# Mutating a nanobody against a Thermotoga maritima sensor protein

The target is a sensor protein from Thermotoga maritima, possibly a single domain of it.

Target sequence: METAIITLSKDGRITEWNKKAEQLFGLKKENVLGRRLKDLPDFEEIGSVAESVFENKEPVFLNFYKFGERYFNIRFSPFRNAKTQLLEGVIITIDD

Starting nanobody, numbered sequentially along the chain: EVQLQESGGGLVQAGGSLRLSCAASGSVSSNANFGWYRQAPGKQREVVAVILNNKFKFYVDSVKGRFTISRDNAKNTVYLQMNSLKPEDTAVYYCNVQLGRSPDDQEWGKGTLVTVSS

Backbone model:
Amino acid sequence: METAIITLSKDGRITEWNKKAEQLFGLKKENVLGRRLKDLPDFEEIGSVAESVFENKEPVFLNFYKFGERYFNIRFSPFRNAKTQLLEGVIITIDD
Amino acid sequence: EVQLQESGGGLVQAGGSLRLSCAASGSVSSNANFGWYRQAPGKQREVVAVILNNKFKFYVDSVKGRFTISRDNAKNTVYLQMNSLKPEDTAVYYCNVQLGRSPDDQEWGKGTLVTVSS
Repeated sequence: METAIITLSKDGRITEWNKKAEQLFGLKKENVLGRRLKDLPDFEEIGSVAESVFENKEPVFLNFYKFGERYFNIRFSPFRNAKTQLLEGVIITIDD
Repeated sequence: EVQLQESGGGLVQAGGSLRLSCAASGSVSSNANFGWYRQAPGKQREVVAVILNNKFKFYVDSVKGRFTISRDNAKNTVYLQMNSLKPEDTAVYYCNVQLGRSPDDQEWGKGTLVTVSS
């Protein structure tokens, strides 16, 4: 399956950046881990949506989001610590 | 069942303003996410603005500072105030609502045409 996956901690910092994300966006995992998503070039909008999703605790769908010459469907999903049930961050899935 | 009806489109000169309305029929949570999308002739539909949980407003860069999304829960209506319109804003504008946690739980309006003349 060829879905880009980006995971953020509760402070908006990148904790996962899979191989597909590296391929789509041309940024290597080791160069983005720990950085705020919205501080990366071209990610301010997506990063800001992700931070608001953590606050409202509900999934968000951005349909037909234009990035360069391509259009993506982006799902923002809050996720919880399995033991405490507290929100831990946001998973962002990006499909072409 | 929720149905969306857009209105407010029309012909306007560049630099002008329009206000689009999207009236929702049926029961819609005050926390529902609404969005405005547009499709120019021969182009792919694209997101323009989203209002999340009746609080957070997101705009694509091409409209930021010119367009404002807002919601009136009492009237079950979402608005898009469009200022400083440009010919490239010409498109059919569609309203969208996210009613649940699944992407299949979305509804779309029929669209309203905005034409911006130079």

Every structure and binding outcome here is a prediction, not a measurement.

## Variant 1: F58R and S102V

Problem: The binder's Phe58, in CDR2, packs against target Glu45, Val49, Leu62 and Tyr65, while Ser102, in CDR3, grazes target Phe61. What do F58R and S102V do?

Solution: Predicted binding is greatly reduced, and no reliable pose emerges. Arginine probably suits this largely nonpolar patch poorly, though S102V may contribute. The starting design remains the parent, the design on which the next variant is built.

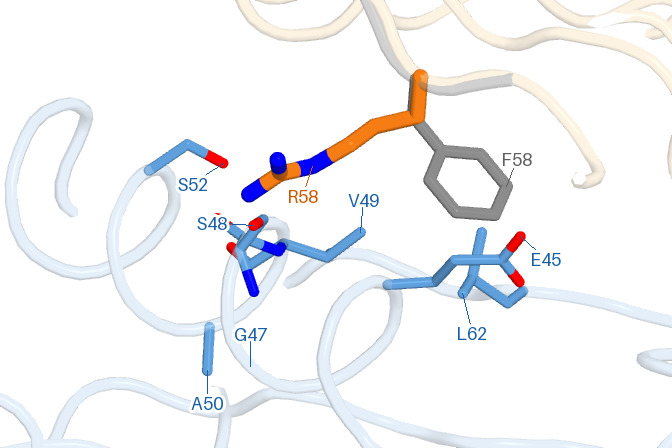
F58R laid onto the parent's pose near target Glu45, Val49 and Leu62, with the old side chain gray, the new one orange and target residues blue. Each close-up shows one of several predicted models, with close polar atoms joined by dashes; the discussion ignores those that don't recur across predictions.

## Variant 2: R101S and S102K

Problem: In CDR3, Arg101 forms a salt bridge with target Glu58 and rests on target Pro59, and Ser102 brushes target Phe61. How do R101S and S102K fare?

Solution: Predicted binding is improved, making this the parent. Ser101 gives up the salt bridge but keeps the Pro59 contact, and Lys102 remains peripheral. Binder Asn54 gains contacts with target Ser52 and Asn56, so the pair may help the nanobody settle better.

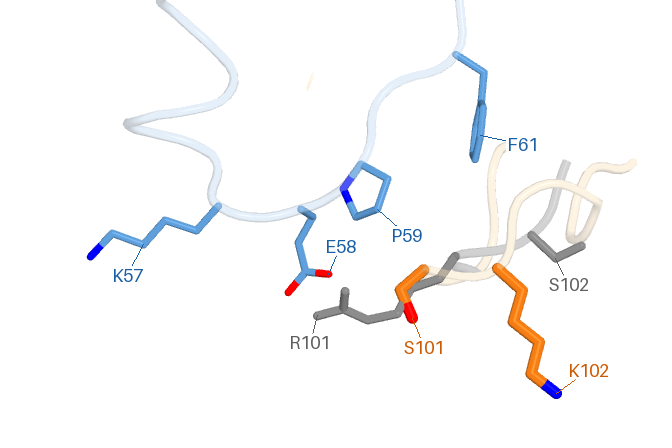
R101S and S102K beside target Glu58, Pro59 and Phe61.

## Variant 3: N54L and N96E

Problem: Asn54 in CDR2 hydrogen-bonds to the target's Ser52 backbone and lies against its Asn56. Asn96 in CDR3 skims target Asn63. What follows from N54L and N96E?

Solution: The pair is predicted to diminish binding sharply, leaving no dependable pose. Leucine's inability to make a side-chain hydrogen bond, or glutamate's added charge, could be responsible.

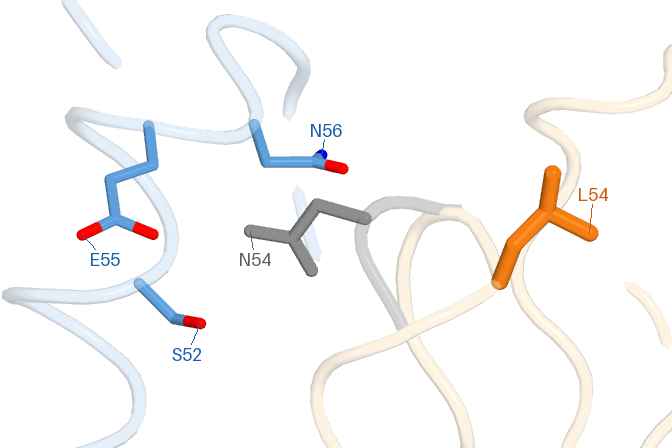
N54L laid onto the parent's pose near target Ser52 and Asn56.

## Variant 4: S101V and K102R

Problem: Binder Ser101 rests on target Pro59, and Lys102 hardly reaches target Phe61. What about S101V with K102R?

Solution: Predicted binding is reduced. Val101 still meets Pro59, and its backbone adds a hydrogen bond to target Arg75, so the contacts do not explain the loss.

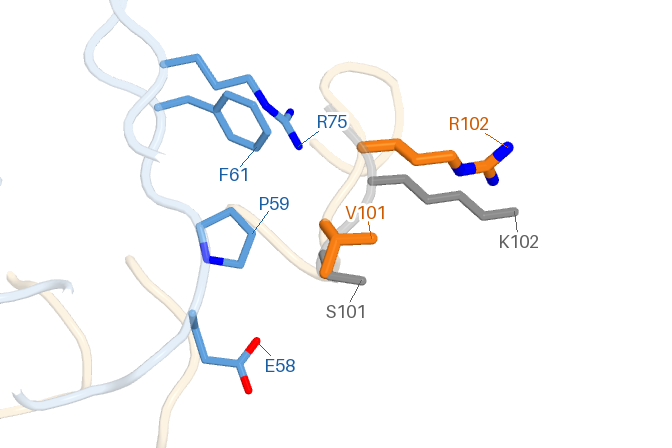
S101V and K102R near target Pro59, Phe61 and Arg75.

## Variant 5: Q98Y and S101H

Problem: Gln98 in CDR3 lies against target Phe61 and hydrogen-bonds to its backbone, while Ser101 touches target Pro59. How do Q98Y and S101H affect the design?

Solution: Predicted binding is strongly reduced, with no trustworthy pose. Two added rings may crowd the loop against the target strand.

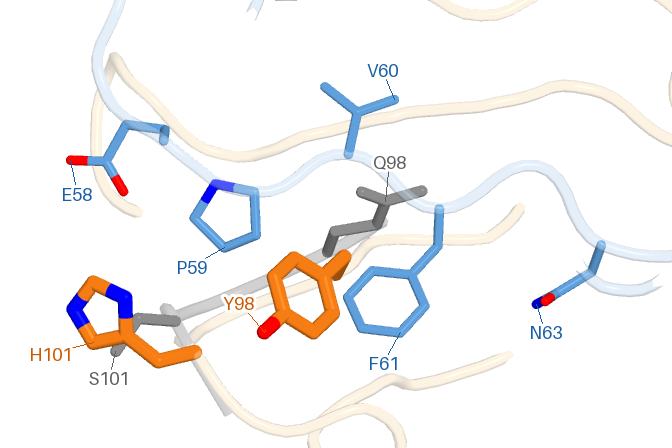
Q98Y and S101H with target Pro59, Phe61 and Asn63.

## Variant 6: N33Q

Problem: Asn33 in CDR1 makes only faint contact with target Asn56, Pro59 and Val60. What does N33Q change?

Solution: It is predicted to boost binding and is carried forward. Gln33 packs against target Phe61 and hydrogen-bonds to its backbone. One extra methylene apparently lets the amide reach the strand, outweighing hydrogen bonds lost at binder Tyr37 and Asn54.

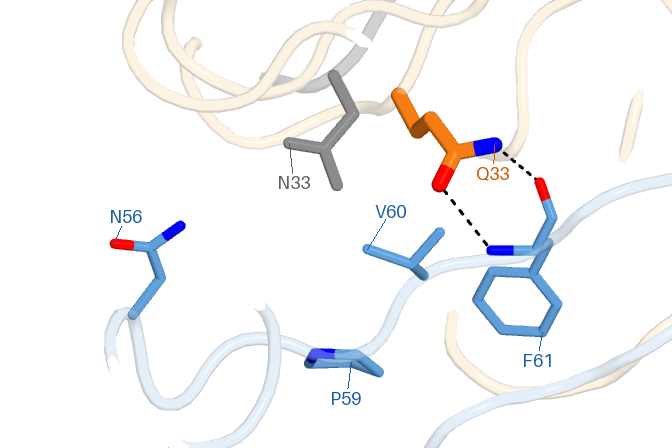
N33Q beside target Pro59, Val60 and Phe61.

## Variant 7: Q33I and S101Y

Problem: Binder Gln33 bonds to the target's Phe61 backbone, and Ser101 now just brushes target Phe61 and Arg75. What happens with Q33I and S101Y?

Solution: Predicted binding is greatly reduced. Ile33 meets target Val60 instead, and Tyr101 touches little. Isoleucine's side chain cannot hydrogen-bond, a plausible cause, though the mutations are not separated.

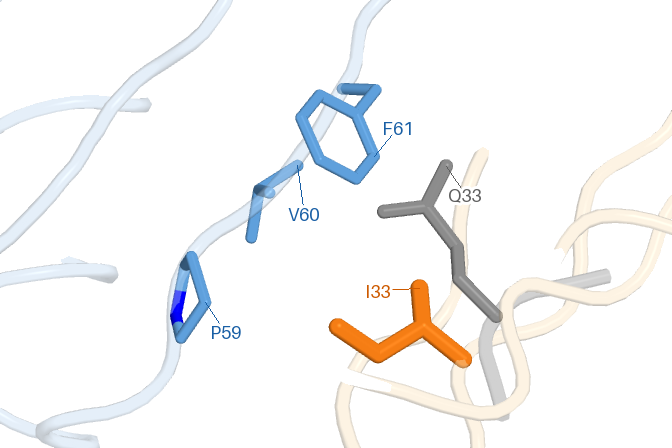
Q33I near target Val60 and Phe61.

## Variant 8: V50Y and S101W

Problem: Val50 in CDR2 sits against target Leu62, while Ser101 grazes target Phe61 and Arg75. How do V50Y and S101W perform?

Solution: Together they are predicted to diminish binding severely, and no convincing pose is found. Tyrosine may be too large for the space beside Leu62, and tryptophan's bulk may also interfere.

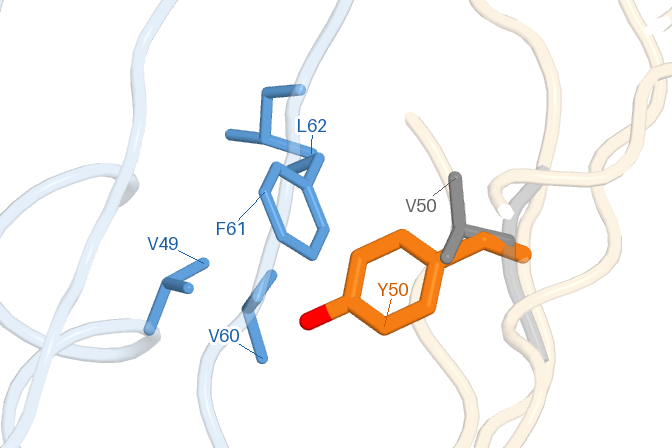
V50Y with target Val49, Val60 and Leu62.

## Variant 9: L52I and F58Q

Problem: In CDR2, Leu52 contacts target Glu58, and Phe58 covers target Glu45, Val49, Leu62 and Tyr65. What results from L52I and F58Q?

Solution: Predicted binding is much reduced. Ile52 touches target Val60, and of the ring's four partners Gln58 retains only Val49. Lost aromatic packing is the likeliest reason, although L52I may share the blame.

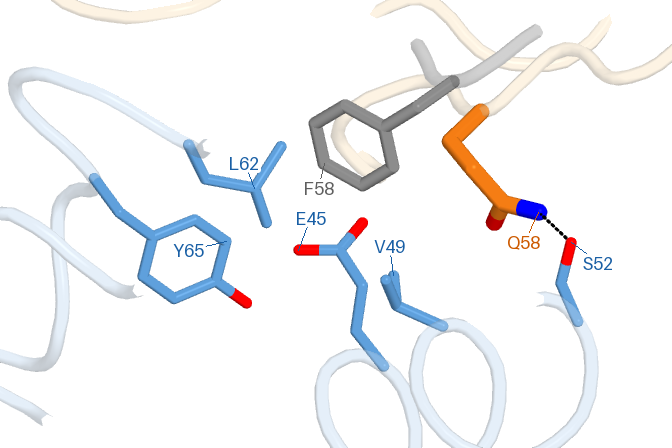
F58Q among target Glu45, Val49, Leu62 and Tyr65.

## Variant 10: A32T and Y59H

Problem: Ala32 in CDR1 has no consistent target contact, and Tyr59 in CDR2 skims target Glu45. What is the effect of A32T and Y59H?

Solution: Predicted binding is improved, and both mutations join the parent. Neither residue gains contacts, but binder Asp61 engages target Glu45 through packing and a backbone hydrogen bond. Gln98 also replaces binder Tyr37 in hydrogen-bonding to target Asn63. The benefit appears indirect.

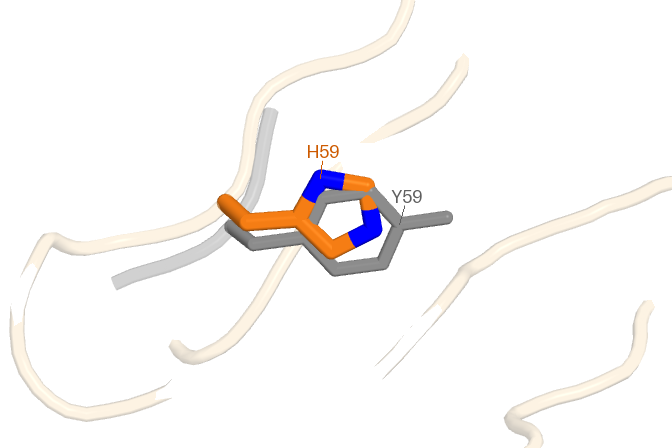
Y59H, with no target residue close enough to draw.

## Variant 11: N53Q and F58Q

Problem: Asn53 in CDR2 lightly touches target Asn56, while Phe58 lies on target Glu45, Val49 and Leu62. How does N53Q with F58Q fare?

Solution: Predicted binding is sharply reduced. Gln53 and Gln58 hydrogen-bond to target Ser52 and Glu45 respectively, but the pose shifts and binder Gln33 loses target Phe61. The new polar contacts seem unable to replace the ring as an anchor.

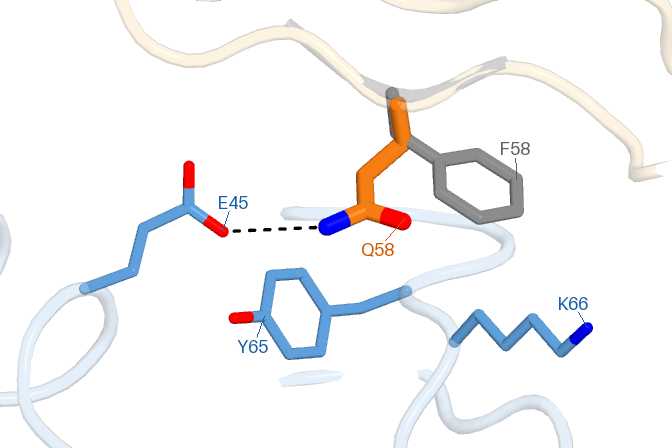
F58Q near target Glu45, Tyr65 and Lys66, with the parent laid onto the variant's pose.

## Variant 12: V50L

Problem: Binder Val50 packs against target Leu62. What does V50L do?

Solution: Predicted binding is essentially unchanged, so the parent keeps valine. Leu50 makes the same contact, and binder Val47 also reaches Leu62. There seems to be room for one more carbon, with little to gain from it.

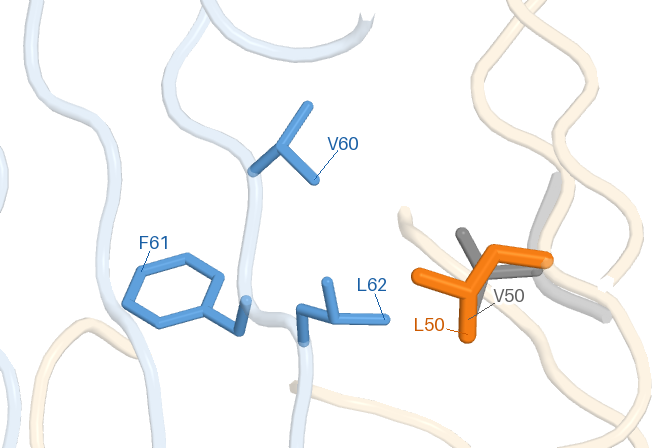
V50L beside target Val60 and Leu62.

## Variant 13: Q33W

Problem: Binder Gln33 both packs against target Phe61 and bonds to its backbone. How does Q33W compare?

Solution: This single mutation is predicted to diminish binding greatly. Trp33 instead hydrogen-bonds to the backbone of target Glu58 and Pro59 and leans on target Val60. Which part of the backbone is engaged appears to matter.

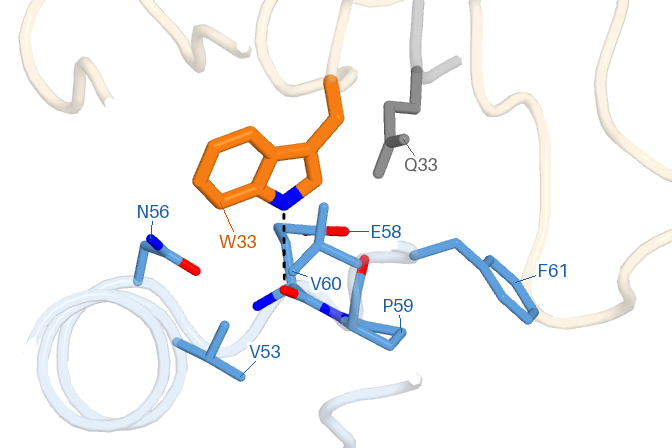
Q33W with target Glu58, Pro59, Val60 and Phe61.

## Variant 14: N31Y and Q98I

Problem: Asn31 in CDR1 grazes target Glu58. Binder Gln98 rests on target Phe61 and hydrogen-bonds to target Asn63. What comes of N31Y and Q98I?

Solution: Predicted binding is about the same, and the parent stays. Tyr31 packs against Glu58, and Ile98 keeps the Phe61 contact. Added packing may offset the hydrogen bonds to Asn63 lost at binder positions 98 and 106.

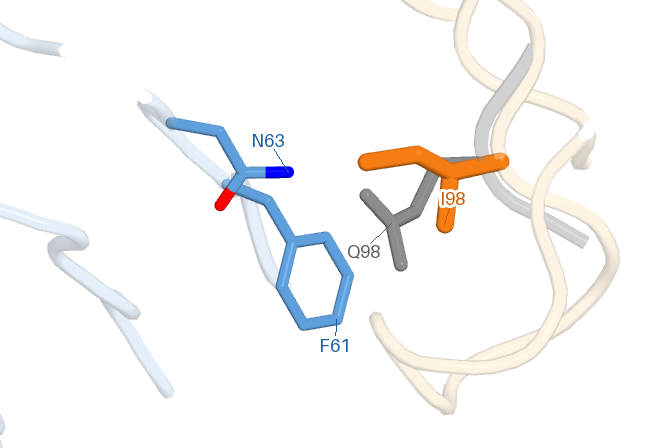
Q98I beside target Phe61 and Asn63.

## Variant 15: Q98Y

Problem: With binder Gln98 contacting target Phe61 and Asn63, what does Q98Y do alone?

Solution: It is predicted to diminish binding. Tyr98 preserves both the packing and the hydrogen bond, so the contacts offer no explanation. The large, rigid ring may simply fit less comfortably.

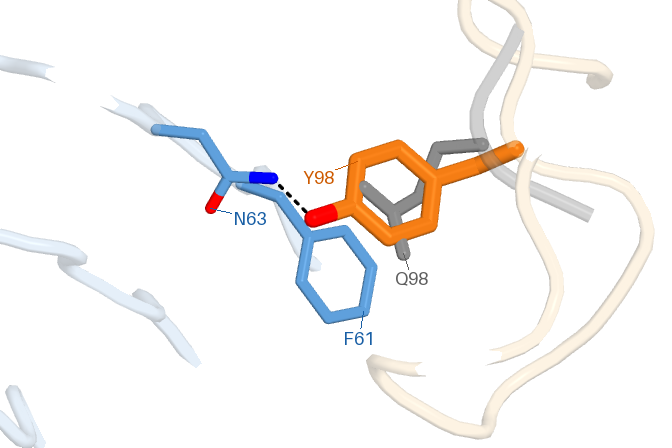
Q98Y beside target Phe61 and Asn63.

## Variant 16: H59W and S101Y

Problem: Binder His59 brushes target Glu45, and Ser101 now lies against target Phe61. What happens with H59W and S101Y?

Solution: Predicted binding is reduced. Trp59 remains marginal, while Tyr101 packs against target Pro59 and Phe61. These contacts leave the decline unexplained.

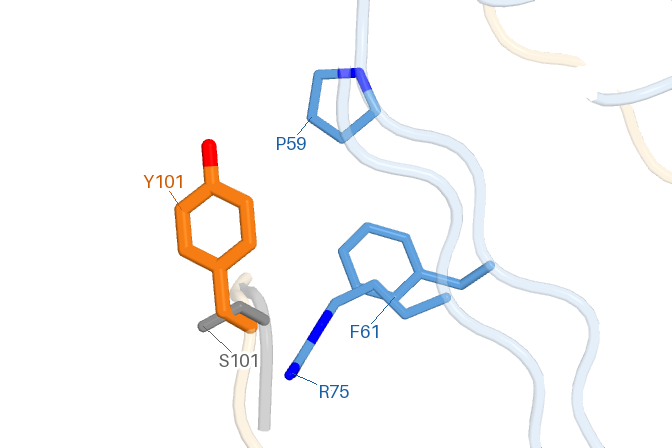
S101Y near target Pro59, Phe61 and Arg75.

## Variant 17: N31H and Q33K

Problem: Binder Asn31 skims target Glu58, and Gln33 bonds to the target's Phe61 backbone. How do N31H and Q33K fare?

Solution: Predicted binding is greatly reduced. His31 hydrogen-bonds to Glu58 and Lys33 forms a salt bridge with it, but position 33 loses Phe61. As with isoleucine and tryptophan there, that loss probably outweighs the gains.

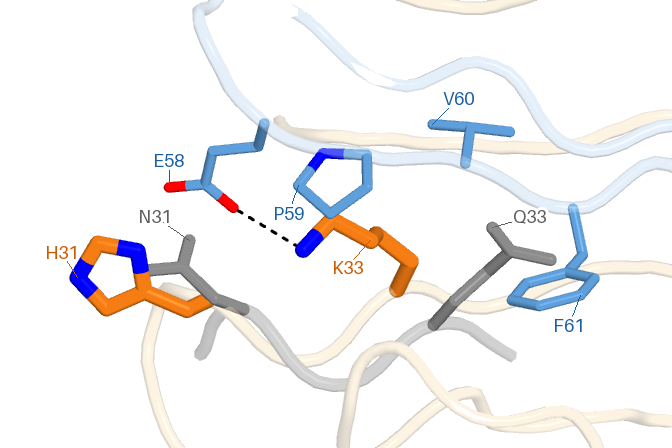
Q33K and N31H near target Glu58, Val60 and Phe61.

## What this target wants from a binder

The best design is variant 10, carrying A32T, N33Q, Y59H, R101S and S102K. Its predicted binding is greatly improved over the start, and its interface is modelled with confidence.

Final sequence: EVQLQESGGGLVQAGGSLRLSCAASGSVSSNTQFGWYRQAPGKQREVVAVILNNKFKFHVDSVKGRFTISRDNAKNTVYLQMNSLKPEDTAVYYCNVQLGSKPDDQEWGKGTLVTVSS

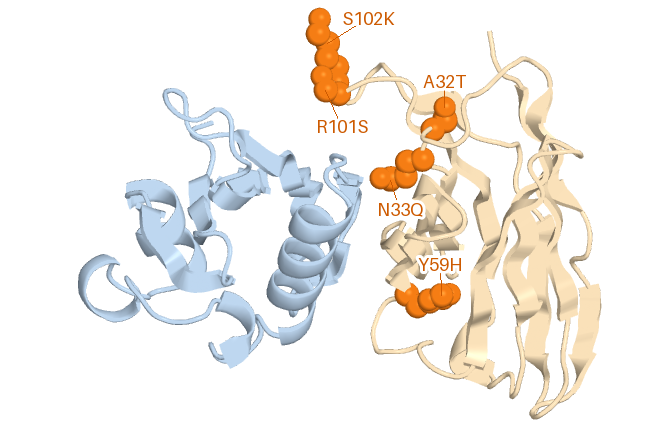
The final complex, with the target pale blue, the binder pale orange and side chains that differ from the start as orange spheres.

The predictions favor two anchors on the binder: glutamine at 33, whose amide reaches the target's Phe61 backbone, and phenylalanine at 58, covering target Glu45, Val49 and Leu62. Around them, they favor a modest aliphatic side chain at 50, glutamine at 98 (isoleucine is tolerated alongside N31Y), and a small serine at 101 paired with Lys102. Thr32 and His59 are likewise supported only as a pair.

The framework, never mutated here, also carries the modelled interface. Its Tyr37, Arg45 and Trp108 pack around target Phe64, and its Val47 pairs with that residue backbone to backbone.

The predictions disfavor replacing binder Gln33 or placing tyrosine at 98. On the weaker evidence of paired mutations, they also disfavor polar or charged residues at 58 and rings at 50 or 101. A new hydrogen bond or salt bridge is not expected to make up for a lost anchor.